# Designing an antibody Fv against a Spirosoma sigma factor domain

The target was the RNA polymerase sigma factor 70 region 4 type 2 domain-containing protein from Spirosoma, possibly a single domain of it.

Target sequence: MYQVADTISNDNRELLATEEPLALSEYSSVVRDGLRQLSVQRRLVFTLRSEQGLSNEEVAEKLQIPVSLVKTQYYNACRFLRDYLRQHAGVKAMLVVMTTFCN

Starting Fv, with residues numbered sequentially along each chain (H: marks heavy, L: light, and target residues have no prefix): VH: QVQLVQSGAEVKKPGASVKLSCKASGFDIEYFIISWVRQAPGQGLEWMGEILSLFDEINYAQKFQGRVTITADTSTSTAYMELSSLRSEDTAVYYCARLLIFALDPDGSSDYTVLDSWGQGTLVTVSS VL: DIQMTQSPSSLSASVGDKVTITCHASQGISNNLAWYQQKPGKAPKPLIYAASRLQSGVPSRFSGGGSGADYTLTISSLQPEDFATYYCQQGRSFPWTFGQGTKVEIK

Every structure and every effect on binding described here was computed, not measured in an experiment.

## CDR-H2 and CDR-H1

The first design swapped H:I58T in CDR-H2 and was expected to leave binding about unchanged. Neither isoleucine nor threonine made lasting contact with the target, which probably explains why a smaller, more polar residue was tolerated. The starting design remained the running best.

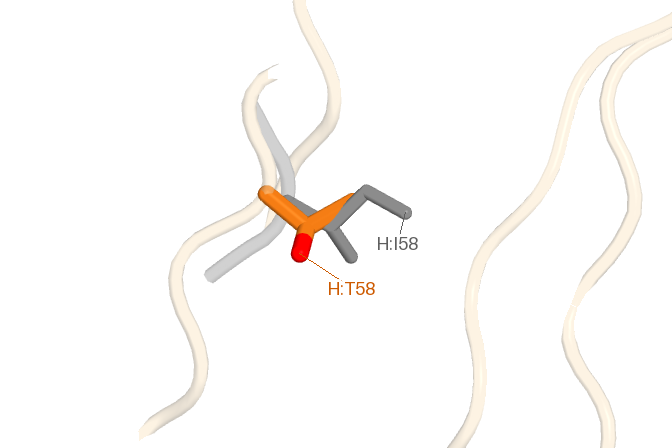
The H:I58T swap, with no target residue near enough to draw; close-ups show old side chains in gray, new ones in orange and target residues in blue. In every panel, a dashed line is a polar contact in that particular model; a bond that most other predictions lack is treated as absent in the text.

Pairing H:F27I in CDR-H1 with H:L52F in CDR-H2 was expected to hurt badly. H:F27 had only grazed Q64, and H:L52 had lightly touched V40 and L44, yet the variant could not be placed reliably on the target. A ring at H:52 may have crowded the interface, or losing the ring at H:27 may have unsettled its loop. Neither swap was kept.

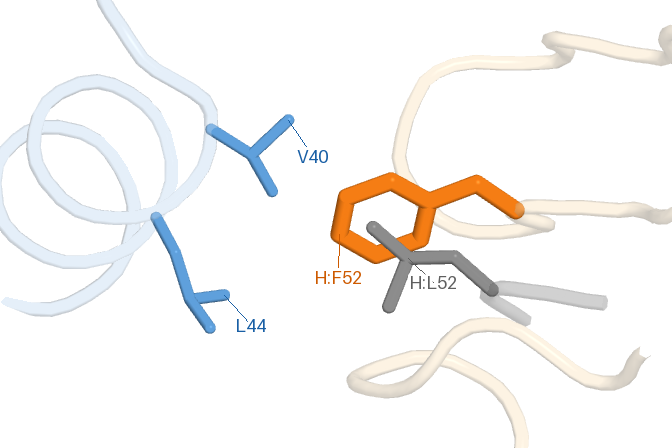
The H:L52F swap beside target V40 and L44.

With H:Y31F in CDR-H1 and H:P106G in CDR-H3, predicted binding hardly moved. Phenylalanine kept the packing against L48 and K62 but, lacking a hydroxyl, gave up the hydrogen bond to Q52. Glycine lost proline's faint contact with T72 and N76, and the hydrogen bond from H:D111 to S39 also disappeared. The ring at H:31 seemed to matter more than its hydroxyl. The running best stayed the same.

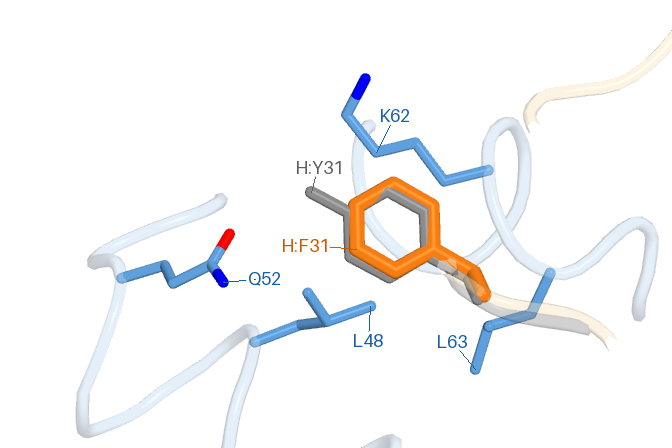
The H:Y31F swap with target L48, Q52, K62 and L63.

## CDR-H3 and the stretch from S39 to R42

Two CDR-H3 swaps, H:I101L and H:G108D, were together expected to help. Leucine retained isoleucine's packing on V40 and backbone hydrogen bond to Q41, and also lay against Q41. H:G108 had merely brushed R42 and Q73, whereas H:D108 formed a backbone hydrogen bond to R42. H:D107 lost its own such bond, but H:P106 gained one and rested on T72, and H:D111 gained packing on V40. The loop appeared to fit more closely, although neither swap could be credited alone. This design became the running best.

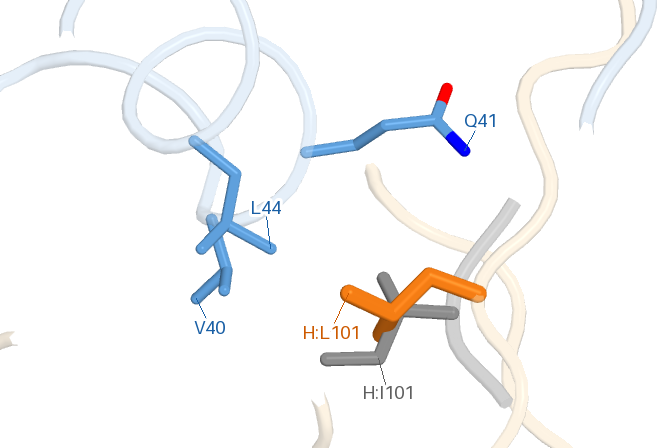
The H:I101L swap with target V40, Q41 and L44.

A design carrying H:D108L and H:D111Y was expected to hurt severely. No dependable binding arrangement emerged, so the new contacts were unknown. Besides the H:D108 bond to R42, the running best had a compact network in which H:D111 packed on S39 and V40 and hydrogen-bonded to S39 and the backbone of V40 and Q41. A small carboxylate suits exposed backbone NH groups, and bulky tyrosine probably could not take its place, though leucine may have contributed too. Both swaps were dropped.

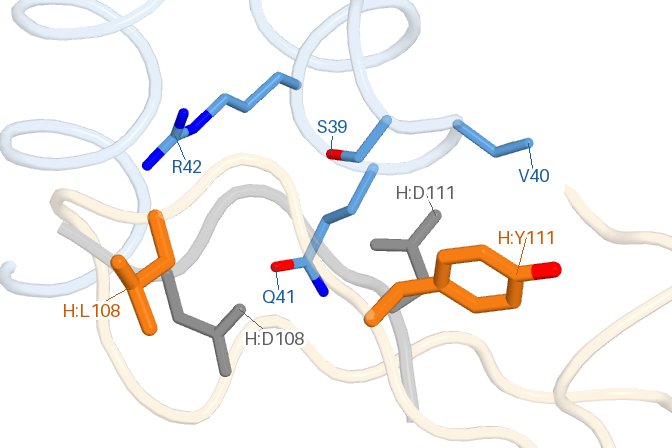
The H:D111Y and H:D108L swaps, laid onto the earlier design's pose, with target S39, V40, Q41 and R42.

The chemically milder H:S109T and H:D111N were expected to hurt as well. Threonine lost serine's slight contact with S39 and R42. Asparagine still packed on S39 but made none of aspartate's hydrogen bonds. H:L101 also lost its hold on Q41, and H:L52 its packing on L44. Asparagine matches aspartate in size but replaces an accepting oxygen with a donating NH2, so the result suggested a need for the carboxylate, without clearing H:S109T. The pair was set aside.

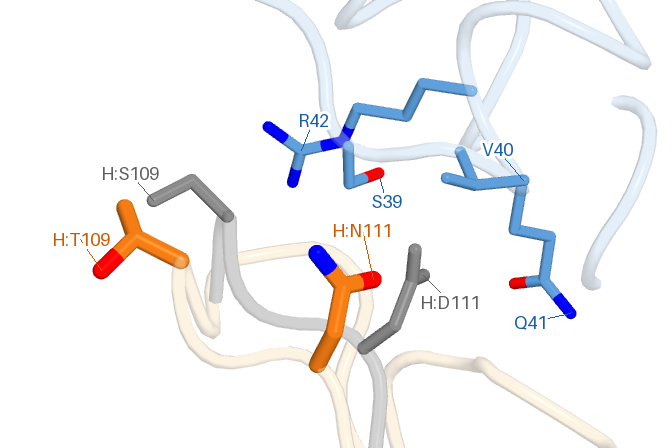
The H:D111N and H:S109T swaps with target S39, V40, Q41 and R42.

On its own, H:L100N was expected to help. Neither residue touched the target consistently, and the only contact change was that H:F32 stopped packing on K62. The contacts did not explain the gain, which may have come from the conformation of CDR-H3. H:N100 joined H:L101 and H:D108 in the running best.

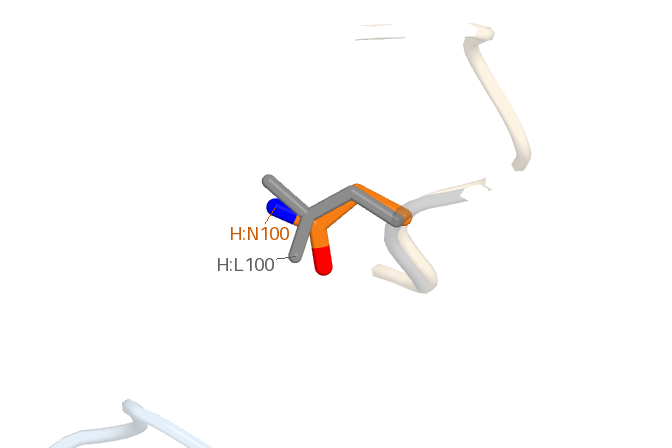
The H:L100N swap, with no target residue close enough to appear.

Next, H:D108Q was expected neither to help nor to hurt. Glutamine preserved the hydrogen bond to R42, which came from the backbone, although H:P106 no longer packed on T72. The charge at H:108 was apparently dispensable in this version of the loop. Aspartate remained in the running best.

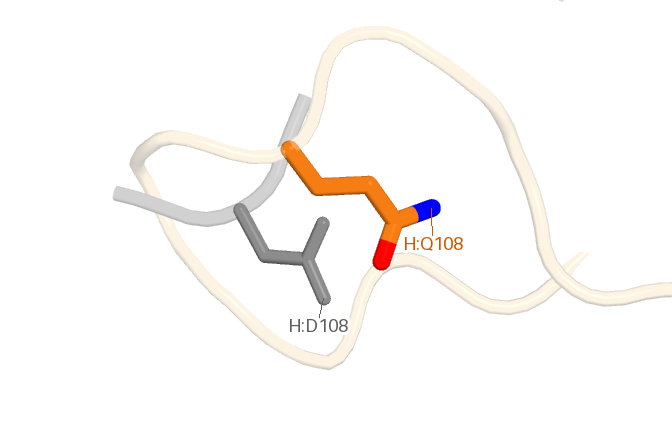
The H:D108Q swap, with no target residue within drawing distance.

## The surfaces around L44 and Q64

In CDR-H2, H:F55L made little expected difference. Leucine covered R43, L44 and T47 just as phenylalanine had, and neighbouring H:L54 picked up contacts with L44 and L48. This patch seemed to need hydrophobic cover rather than an aromatic ring in particular. The swap was not carried forward.

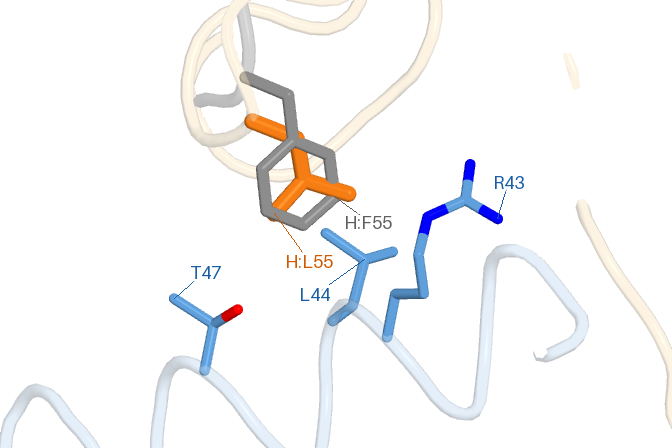
The H:F55L swap against target R43, L44 and T47.

The CDR-H1 swap H:G26S was expected to hurt. Serine kept the backbone hydrogen bond to Q64, and H:D107 even gained a salt bridge with R79, so the contacts did not account for the loss. Glycine can adopt backbone angles that strain other residues, and the loop may have relied on that freedom. H:G26 stayed.

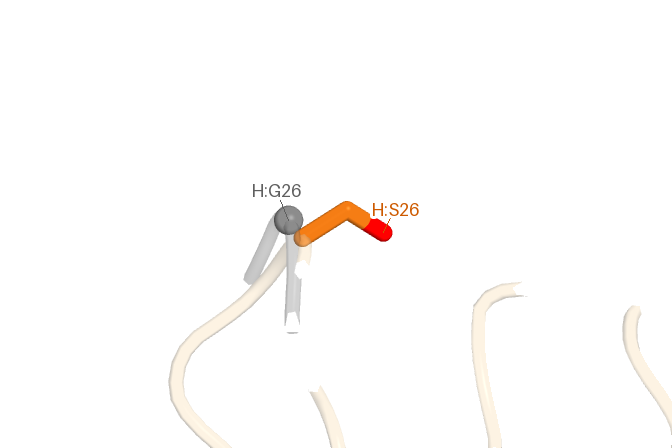
The H:G26S swap, with no target residue near enough to show.

Combining H:F32L with H:F55L was expected to hurt greatly. H:L55 again covered R43, L44 and T47, but H:L32 lost the packing that phenylalanine had made on L63 and Q64. Both H:G26 and H:R98 lost their hydrogen bonds to Q64, and H:Y31 came away from L63, although H:F27 now lay against Q64. Because H:F55L alone had been neutral, the damage pointed to H:F32L. The ring at H:32 probably held this whole group of contacts in position. The running best was unchanged.

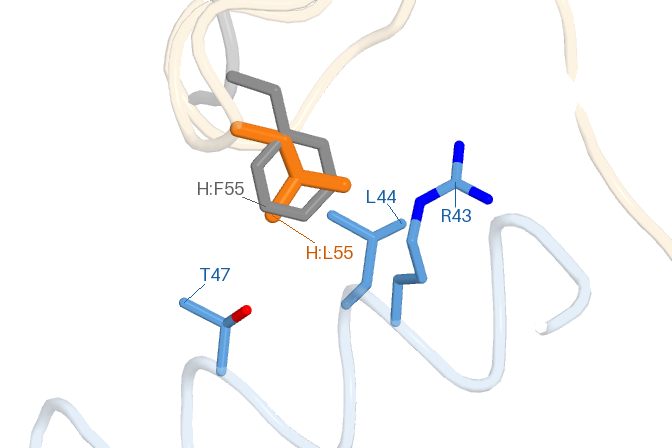
The H:F55L swap of this pair, with target R43, L44 and T47.

## CDR-H3 and its neighbouring loops

Together, H:E30A in CDR-H1 and H:A103L in CDR-H3 were expected to hurt. H:30 had no regular target contact before or after. H:A103 had sat lightly against Q41, L69 and Q73, while the larger leucine packed on Q73. Leucine may have fitted this partly polar spot poorly, or removing glutamate may have cost some long-range attraction to the arginine-rich site. The two effects could not be separated, and neither swap was retained.

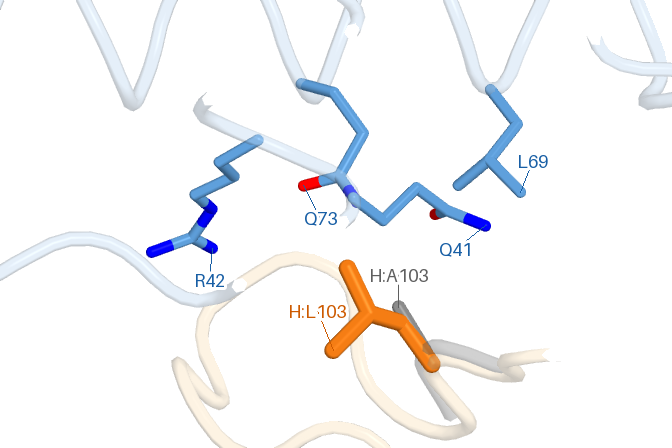
The H:A103L swap among target Q41, R42, L69 and Q73.

The combination of H:A103P and H:D105E was expected to help. Proline turned alanine's light touch into packing on L69. H:D105 had made no stable contact, but glutamate, one carbon longer, formed a salt bridge with R42. H:D108 gained salt bridges with R42 and R79 and a backbone-to-backbone hydrogen bond with S39. In exchange, H:P106 gave up its packing on T72 and its backbone bonds to R42 and N76. Proline's rigidity and glutamate's reach plausibly combined to present two carboxylates to the arginines. Both swaps entered the running best.

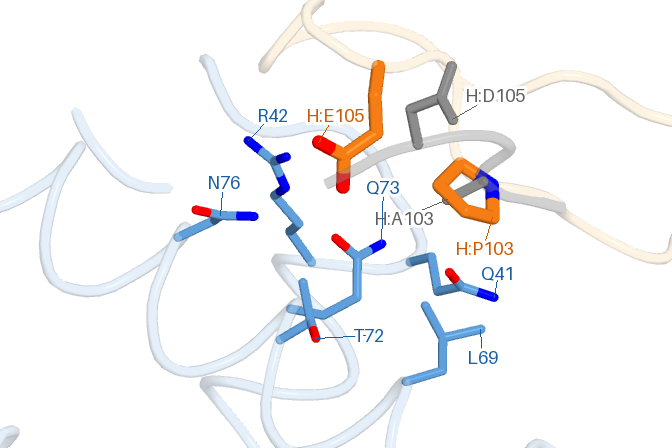
The H:A103P and H:D105E swaps with target Q41, R42, L69, T72, Q73 and N76.

A large loss was expected from H:F27W with H:F102L. Tryptophan only skimmed Q64, as phenylalanine had, and H:L102 lost a marginal contact with Q41. Elsewhere, the H:G26 bond to Q64, the H:L101 packing on Q41 and the H:D108 backbone bond with S39 vanished. New contacts from H:P103, H:P106 and H:D107 evidently did not compensate. One or both phenylalanines may have supported the loops from within, and both were kept.

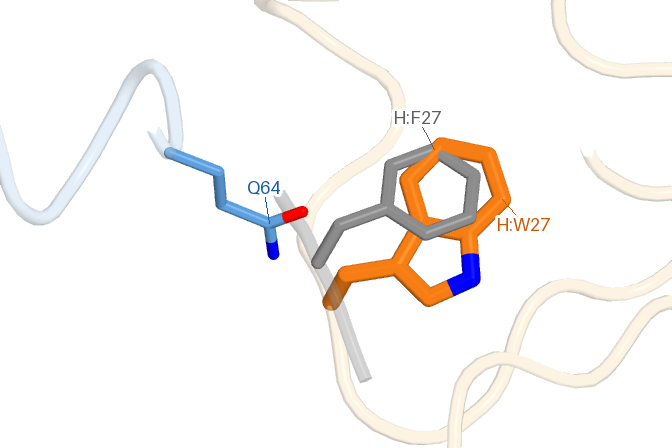
The H:F27W swap near target Q64.

Restoring isoleucine through H:L101I, alongside H:V114A, was expected to hurt. Isoleucine still packed on V40 and Q41 but lost the backbone hydrogen bond to Q41, and H:114 had no steady target contact in either form. H:D108 traded both salt bridges and its bond with S39 for a backbone bond to R42. Since isoleucine had bonded to Q41 in the starting design, a shift of the whole loop, caused by either swap, seemed the likelier explanation. The running best stood.

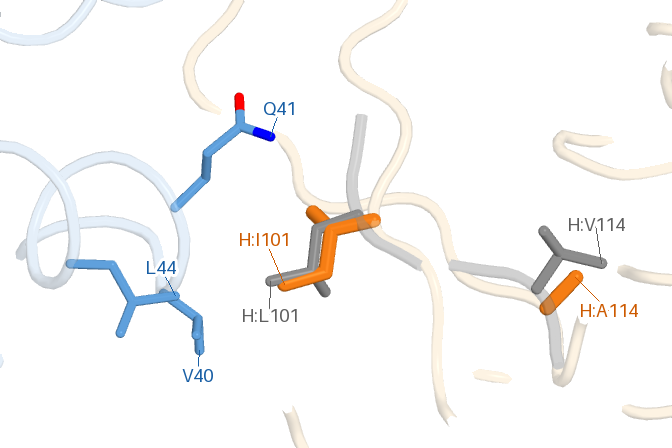
The H:L101I and H:V114A swaps with target V40, Q41 and L44.

In CDR-H2, H:L54F was expected to have essentially no effect. Leucine had packed on T47, while phenylalanine also reached L44, L48 and Q52. However, H:L52 lost its packing on L44, so the larger ring may have partly displaced a neighbour's contribution. The swap was not adopted.

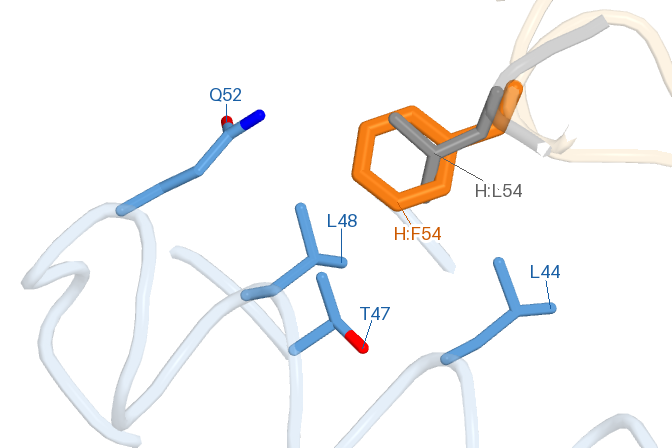
The H:L54F swap against target L44, T47, L48 and Q52.

## The interface as a whole

The best design overall carried H:L100N, H:I101L, H:A103P, H:D105E and H:G108D, all in CDR-H3. It was expected to bind far better than the starting design, and its interface, formed by the heavy chain, was modelled with confidence.

Final sequence: VH: QVQLVQSGAEVKKPGASVKLSCKASGFDIEYFIISWVRQAPGQGLEWMGEILSLFDEINYAQKFQGRVTITADTSTSTAYMELSSLRSEDTAVYYCARLNLFPLEPDDSSDYTVLDSWGQGTLVTVSS VL: DIQMTQSPSSLSASVGDKVTITCHASQGISNNLAWYQQKPGKAPKPLIYAASRLQSGVPSRFSGGGSGADYTLTISSLQPEDFATYYCQQGRSFPWTFGQGTKVEIK

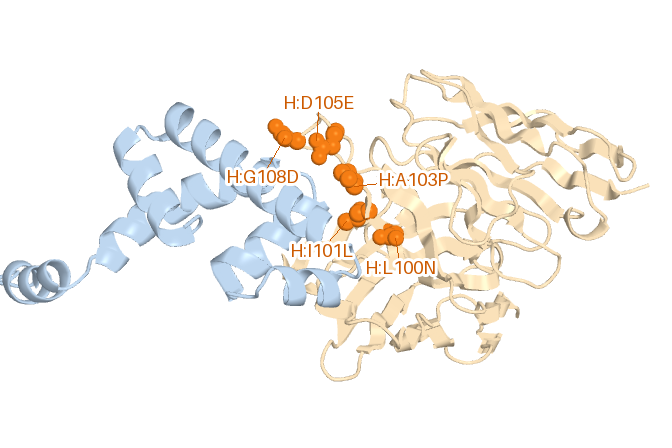
The whole final complex, with the target in pale blue, the binder in pale orange and side chains that differ from the start as orange spheres.

The predictions favored acidic side chains facing the target's arginines: H:E57 at R43, H:E105 at R42, and H:D108 at R42 and R79, where it also packed on F80. They favored a small carboxylate at H:111 for S39 and the V40 backbone, leucine at H:101 against V40 and Q41, and proline at H:103 against L69. Asparagine was preferred to leucine at H:100, despite making no steady contact.

The surface around L44, T47 and L48 called for hydrophobic cover from H:52, H:54 and H:55, with leucine or phenylalanine acceptable at the latter two. The region from K62 to Q64 suited aromatic rings at H:31 and especially H:32, with H:G26 and H:R98 hydrogen-bonding to Q64.

The predictions argued against shrinking H:F32 or replacing H:G26. Less certainly, because these swaps came in pairs, they also argued against replacing H:D111, enlarging H:L52, placing leucine at H:103, or altering H:F27 and H:F102.